# Side-chain replacements in a nanobody designed against a probable zinc-binding domain-containing protein

The target was a probable zinc-binding domain-containing protein.

Target sequence: MSTGGHSVSYQDKTIKCRDCGQDFVFSASEQQFFAEKGFTNEPKRCPTCRRAKRDSTSSAQGNQRTW

Starting nanobody, numbered sequentially along the chain: QVQLVESGGGLVQPGGSLRLSCAASGSTSRYIILGWYRQAPGKQRELVAHINSNGNTRYADSVKGRFTISRDNAKNTVYLQMNSLKPEDTAVYYCNELRYEVDDDGEYDGDGEESWGQGTQVTVSS

Predicted structure:
């Protein structure tokens, strides 16, 4: 695999998902996107788990459902 | 799906001013960044300015003090006031929107939907 430049360039980073424990990639492109938008954090969950977490949280808050 | 519609581009002399507008429709996300990017011929696209839902702004160093981004929440419209225009500001200007979600700590979780306008030409020349 070829690598990009080295000054302020980004390289793919492997992160362990907080929920399922599986590794996922925080790609160089995603890191550039975060920096461009002013986000200083990293994702904590793999794509599958972050969508699952958001759906659960949104249901609990957005609809104000009662049982 | 979000529709972004830019207006306000044109030809202007150095030192002049233009005001760009971008109307966004269909957005329901709680967390939004609206902004402007530009791309000159043969150059990479670059961020010009963006503004988030809280009104926090960020500017490229090359435009600080000359450009002002603002938004009208009632109209869901973002504006770029461009003063003291220089030939170097000549580019196609694109409206951009990121609608996103946050994690448990209120930080961007990596999931968002980015939308782009078709672009409006700004030409600064005598």
């Amino acid at each position: 695999m070829s690598t990009g430049g080295h000054s302020v360039s980004y390289q793919d980073k492997t992160i362990k998902c907080r929920d399922c424990g599986q590794d996922f990639v925080f790609s160089a492109s995603e890191q550039q996107f975060f920096a461009e938008k002013g986000f200083t954090n990293e994702p904590k969950r793999c794509p599958t788990c972050r969508r699952a977490k958001r759906d659960s949280t949104s249901s609990a808050q957005g609809n104000q459902r009662t049982w | 799906q979000v529709q972004l519609v830019e207006s306000g581009g044109g030809l202007v002399q150095p030192g002049g001013s233009l005001r760009l507008s971008c109307a966004a429709s269909g957005s329901t996300s709680r967390y939004i960044i609206l902004g402007w990017y530009r791309q000159a011929p043969g150059k990479q696209r670059e961020l010009v300015a963006h503004i988030n839902s809280n009104g926090n702004t960020r500017y490229a160093d090359s435009v600080k003090g000359r450009f002002t981004i603002s938004r009208d929440n009632a109209k869901n419209t973002v504006y770029l006031q461009m003063n003291s225009l220089k030939p170097e500001d000549t580019a196609v200007y694109y409206c951009n929107e990121l609608r996103y979600e946050v994690d448990d700590d209120g930080e961007y979780d990596g999931d968002g939907e980015e939308s782009w306008g078709q672009g409006t030409q700004v030409t600064v020349s005598s």

All structures and outcomes described here were computed, so each verdict reflects a predicted interface and not a measured affinity.

## CDR3 at the aromatic patch and the basic loop

The first variant carried Y108F in CDR3, and predicted binding was essentially unchanged. Like the tyrosine, the phenylalanine lay against target F33, F34 and F39 and formed a backbone hydrogen bond with target N41. Binder D109 also gained a contact with target R50. The hydroxyl group therefore seemed to add little at this aromatic patch. The starting design remained the baseline.

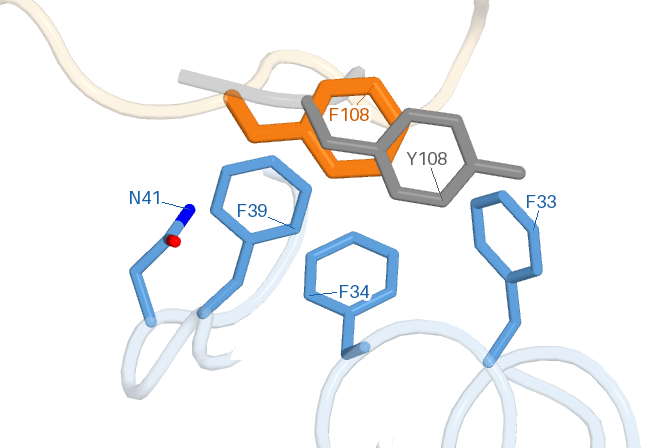
Y108F beside target F33, F34, F39 and N41, with the old side chain in gray, the new one in orange and target residues in blue. The close-ups each come from a single predicted structure, whose polar contacts are dashed; the text follows the consensus of the predictions, so the two can differ.

D104Y, also in CDR3, was predicted to impair binding severely. The aspartate had formed a salt bridge with target R45, whereas the tyrosine variant could not be placed reliably on the target. Losing the charge pair, adding a bulky ring, or both may have been responsible. D104 was retained.

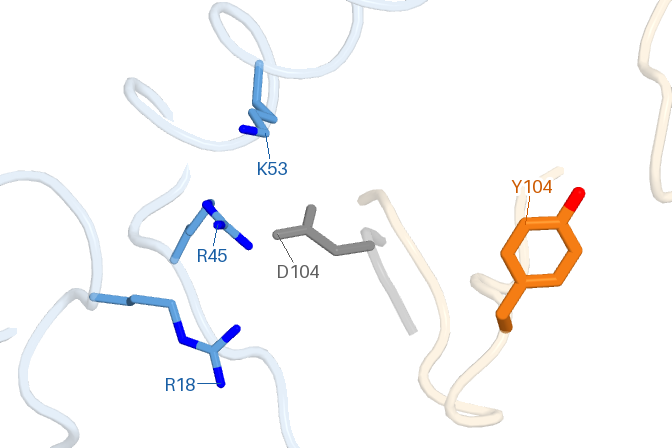
D104Y superimposed on the earlier design's pose, with target R18, R45 and K53.

## CDR2 and the CDR3 aspartates

The CDR2 replacement S53Y was predicted to improve binding and became part of the baseline. Neither the serine nor the tyrosine made a persistent contact with the target, so the contacts did not explain the gain.

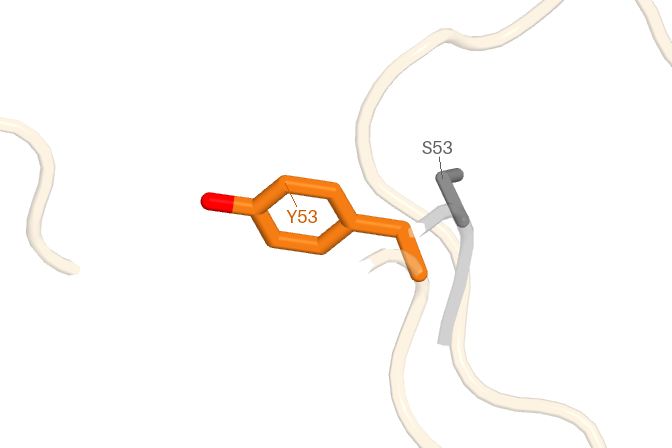
S53Y in the binder, with no target residue near enough to be drawn.

With R58P in CDR2, predicted binding was weaker. The arginine had donated hydrogen bonds to the backbone of target A35 and E36, both in a helix, while the proline made no lasting contact. Proline has neither the reach nor the donor groups of arginine, which probably accounted for the decline, and it may also have constrained the binder's backbone. The replacement was not kept.

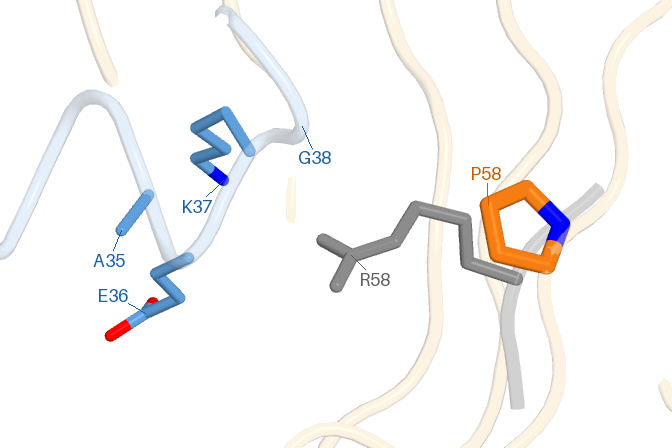
R58P alongside target A35, E36, K37 and G38.

The next variant, D103T in CDR3, was far inferior by the score. D103 had rested against target K44 and formed a salt bridge with it, and with threonine no dependable binding arrangement emerged. Because threonine is similar in size but neutral, the result suggested that the negative charge mattered, although its branched shape could also have disturbed the loop. The baseline kept D103.

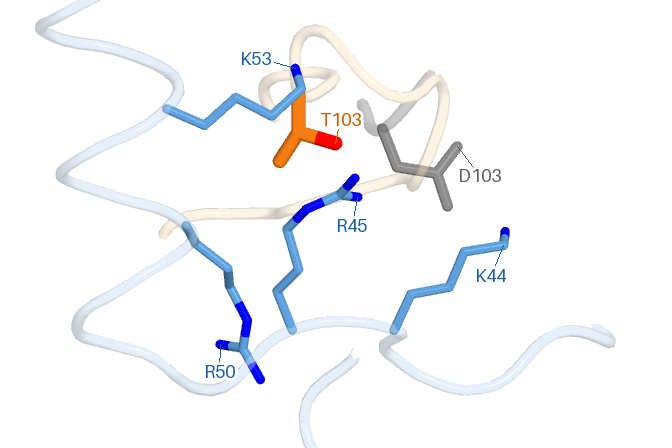
D103T overlaid on the earlier design's pose, with target K44, R45, R50 and K53.

Predicted binding was greatly reduced by D109W, further along CDR3. The aspartate had lain against target R50, made a backbone hydrogen bond with it and paired with the charge of target R54. The variant's position on the target was too uncertain for contacts to be assigned. A large, neutral indole was probably a poor substitute for a small acid beside these arginines, and it was not adopted.

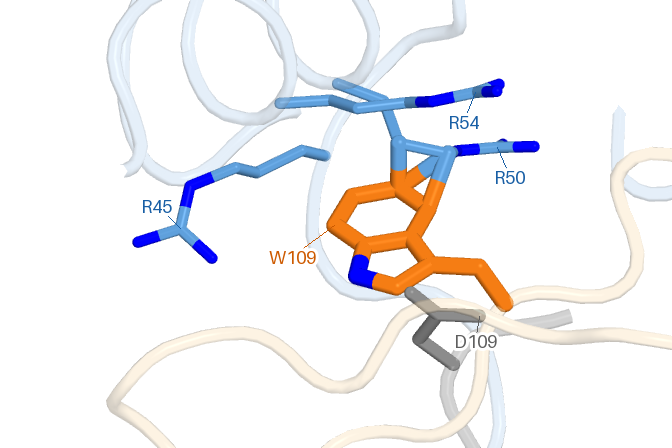
D109W with target R45, R50 and R54.

## CDR1 and the middle of CDR3

In CDR1, I33L was predicted to boost binding, and it joined S53Y in the baseline. The isoleucine had touched target K37 and F39, whereas the leucine touched only K37. Binder L98 also lost its contact with target K37. The gain thus came with no added contact to explain it. Leucine, equally nonpolar but branched further from the backbone, may simply have fitted the site more comfortably.

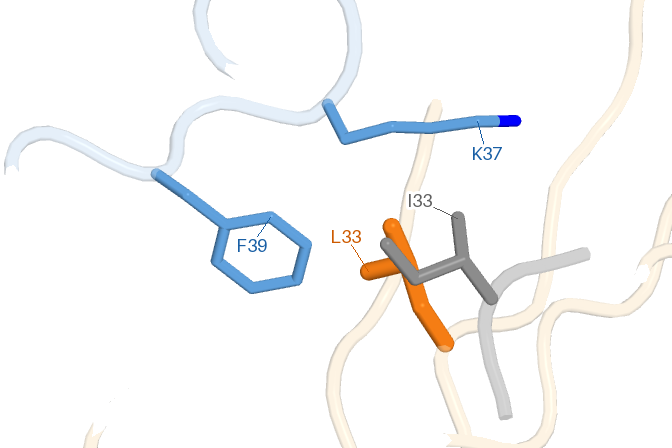
I33L next to target K37 and F39.

Lengthening a CDR3 acid through D105E left predicted binding about the same. The glutamate preserved the salt bridge to target K44, settled against that lysine and reached target R18 for a further salt bridge. These additions brought no clear benefit, perhaps because exposed charge pairs compete with water and a longer side chain costs more to hold still. D105 stayed in the baseline.

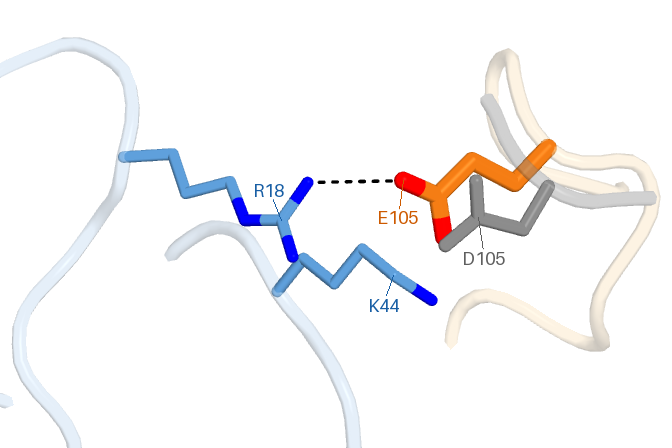
D105E with target R18 and K44.

G110S in CDR3 was predicted to diminish binding sharply. The glycine had only grazed target F34 and R50, yet the serine variant had no well-defined placement on the target. Glycine can adopt backbone angles and occupy tight spaces that other residues cannot, so it may have allowed the loop to present its neighbors Y108 and D109. The glycine was retained.

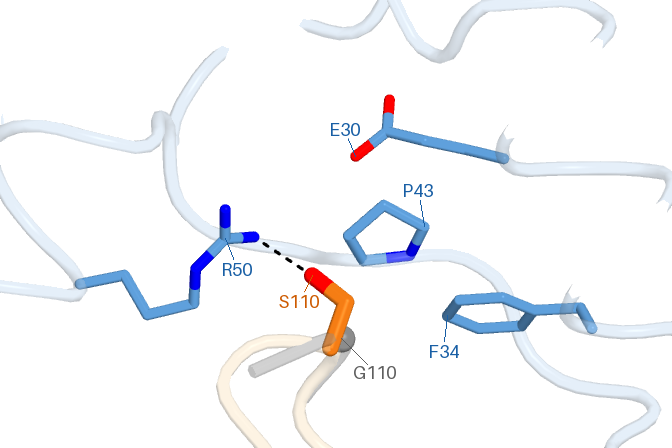
G110S among target E30, F34, P43 and R50.

## The surface around target K37

R58P was tried again in CDR2, now on the baseline containing L33, and was inferior by the score. Here the arginine had hydrogen-bonded to the backbone of target E36 and leaned against target G38, while the proline held no stable contact. The same outcome in both backgrounds supported a role for R58 in engaging the end of this helix, and it was left in place.

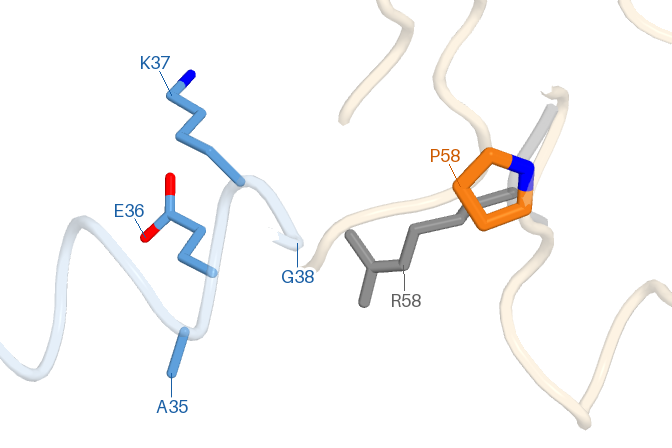
R58P in the L33 background, with target A35, E36, K37 and G38.

Predicted binding was much weaker with L98N, near the start of CDR3. The leucine had nestled against target F33 and F39, but the asparagine only brushed target F33 and K37. Elsewhere, binder D111 gained a contact with target R50, and binder E114 no longer sat near the like charge of target E36. Neither shift compensated, which suggested that nonpolar contact with the aromatic rings mattered more. L98 was kept.

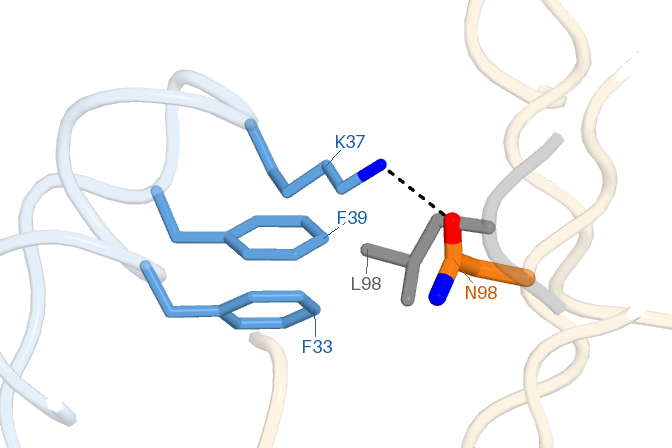
L98N facing target F33, K37 and F39.

The CDR1 replacement L33H was predicted to impair binding markedly. Histidine maintained the leucine's contact with target K37 and added a hydrogen bond to that residue's backbone. Binder R58 lost its contact with target G38, and binder E114 was no longer close to target E36. These changes did not readily explain so large a decline. One possibility was that shielding a polar ring from water cost more than the hydrogen bond returned, at a site that had accommodated both isoleucine and leucine. The baseline retained L33.

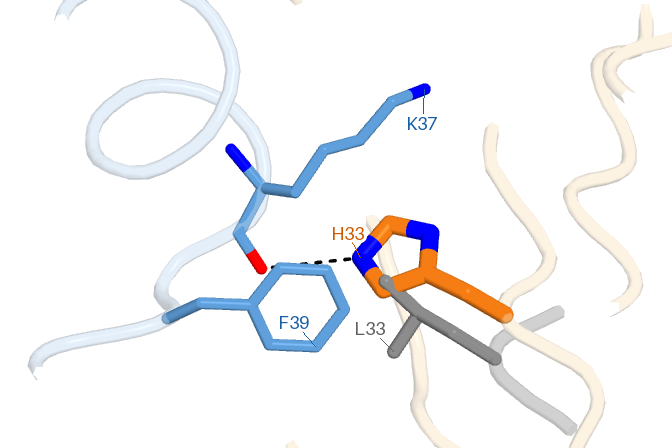
L33H beside target K37 and F39.

## CDR3 along the target's helices

With E101W in CDR3, predicted binding was stronger, and the replacement was carried forward with S53Y and I33L. Both the glutamate and the tryptophan lay against target R54, and the glutamate had formed no salt bridge that could be lost. The partner was thus the same, but the broad indole ring may have offered the arginine a better surface, possibly through a cation–π interaction.

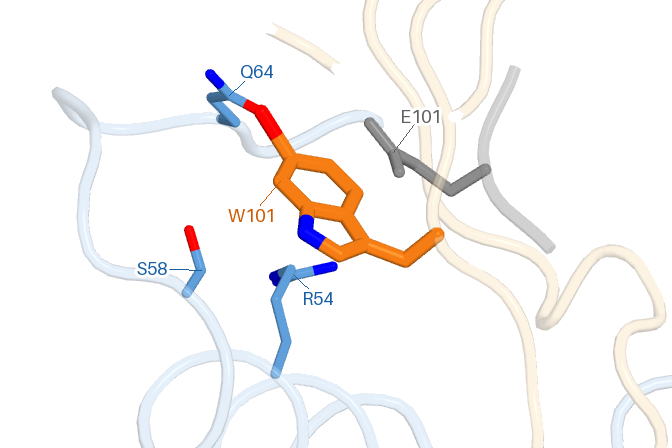
E101W with target R54, S58 and Q64.

D111S in CDR3 made no appreciable difference to predicted binding. The aspartate had formed salt bridges with target R50 and R54 and rested against the latter, whereas the serine made only a hydrogen bond to R54. The charge here appeared dispensable, perhaps because binder D109 and W101 also engaged these arginines. The baseline nevertheless kept D111, as the serine offered no advantage.

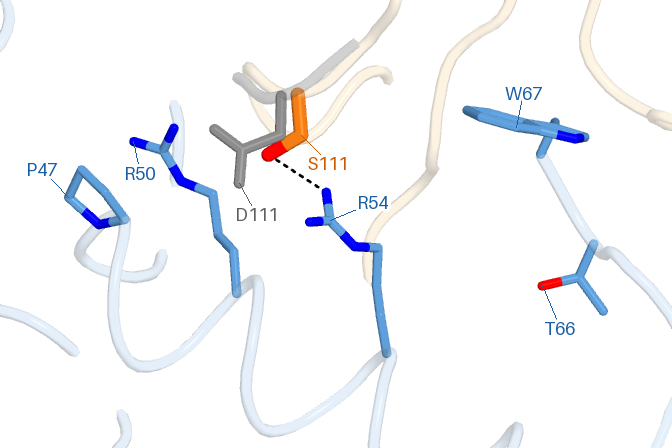
D111S with target P47, R50, R54, T66 and W67.

When D109W was repeated in CDR3 on the baseline containing W101, it was far inferior by the score. In this baseline the aspartate had kept its contact and backbone hydrogen bond with target R50 but showed no salt bridge to target R54. The tryptophan variant again could not be positioned with confidence. Loss of that salt bridge was therefore unlikely to be the whole explanation, and excess bulk or an altered loop shape fitted both results. D109 was retained.

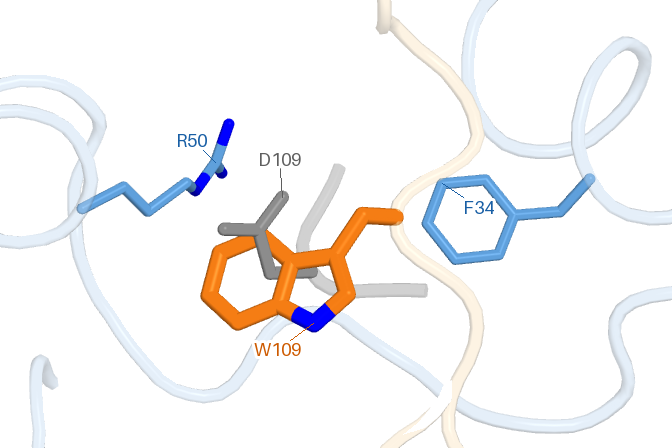
D109W superimposed on the pose of the earlier design containing W101, with target F34 and R50.

Predicted binding was effectively unchanged by L98F in CDR3. The phenylalanine preserved the leucine's contacts with target F33 and F39 and also reached target K37. Together with the asparagine result, this implied that the position needed a sizeable nonpolar side chain, which could be either aliphatic or aromatic. The baseline continued with leucine.

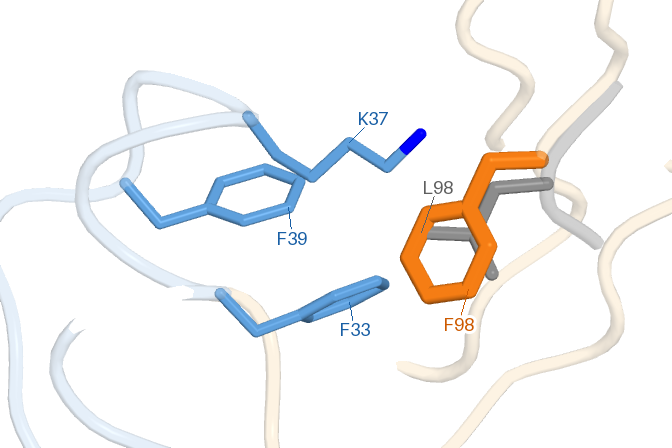
L98F facing target F33, K37 and F39.

Y108W in CDR3 was predicted to diminish binding substantially. The tryptophan kept the tyrosine's contacts with target F33, F34 and F39 and the backbone hydrogen bond to target N41, and it extended to target K37. Binder E107 gained a salt bridge with target K44, but binder L98 lost its contact with target F39. Since phenylalanine had been tolerated here, the larger ring system may have crowded the aromatic patch and disturbed the fit of L98. The tyrosine was kept.

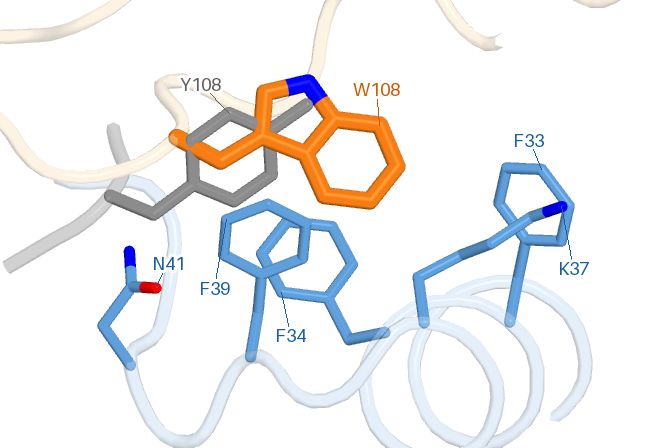
Y108W beside target F33, F34, K37, F39 and N41.

## The interface as a whole

The best design combined I33L, S53Y and E101W. It was far superior to the starting nanobody by the score, and its interface was predicted with moderate confidence.

Final sequence: QVQLVESGGGLVQPGGSLRLSCAASGSTSRYILLGWYRQAPGKQRELVAHINYNGNTRYADSVKGRFTISRDNAKNTVYLQMNSLKPEDTAVYYCNELRYWVDDDGEYDGDGEESWGQGTQVTVSS

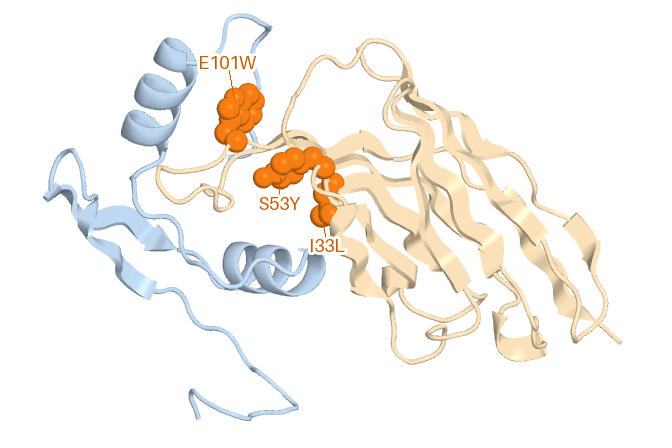
The whole final complex, with the target in pale blue, the binder in pale orange and the side chains introduced by I33L, S53Y and E101W as orange spheres.

At the target's aromatic patch of F33, F34 and F39, the predictions favored hydrophobic side chains of suitable size: tyrosine or phenylalanine at binder position 108, and leucine or phenylalanine at 98. Nearby, they preferred leucine at 33 against target K37, and arginine over proline at 58 for reaching the backbone of target E36. Binder Y37, H50, N96, Y100 and E114 also contacted this region in the final model, but were never varied.

On the target's basic surface, the predictions favored keeping aspartate at binder positions 103, facing target K44, 104, facing target R18, R45 and K53, and 109, facing target R50. Either acid served at 105, and serine did as well as aspartate at 111. Tryptophan was preferred at 101 against target R54, and tyrosine at 53 helped without an evident contact.

The predictions disfavored the neutral replacements tried at binder positions 103, 104 and 109, the polar ones at 33 and 98, tryptophan at 108 and serine in place of G110. Added contacts alone were a poor guide: the favored designs combined a well-fitted nonpolar face with an acidic CDR3 that kept its glycine at 110.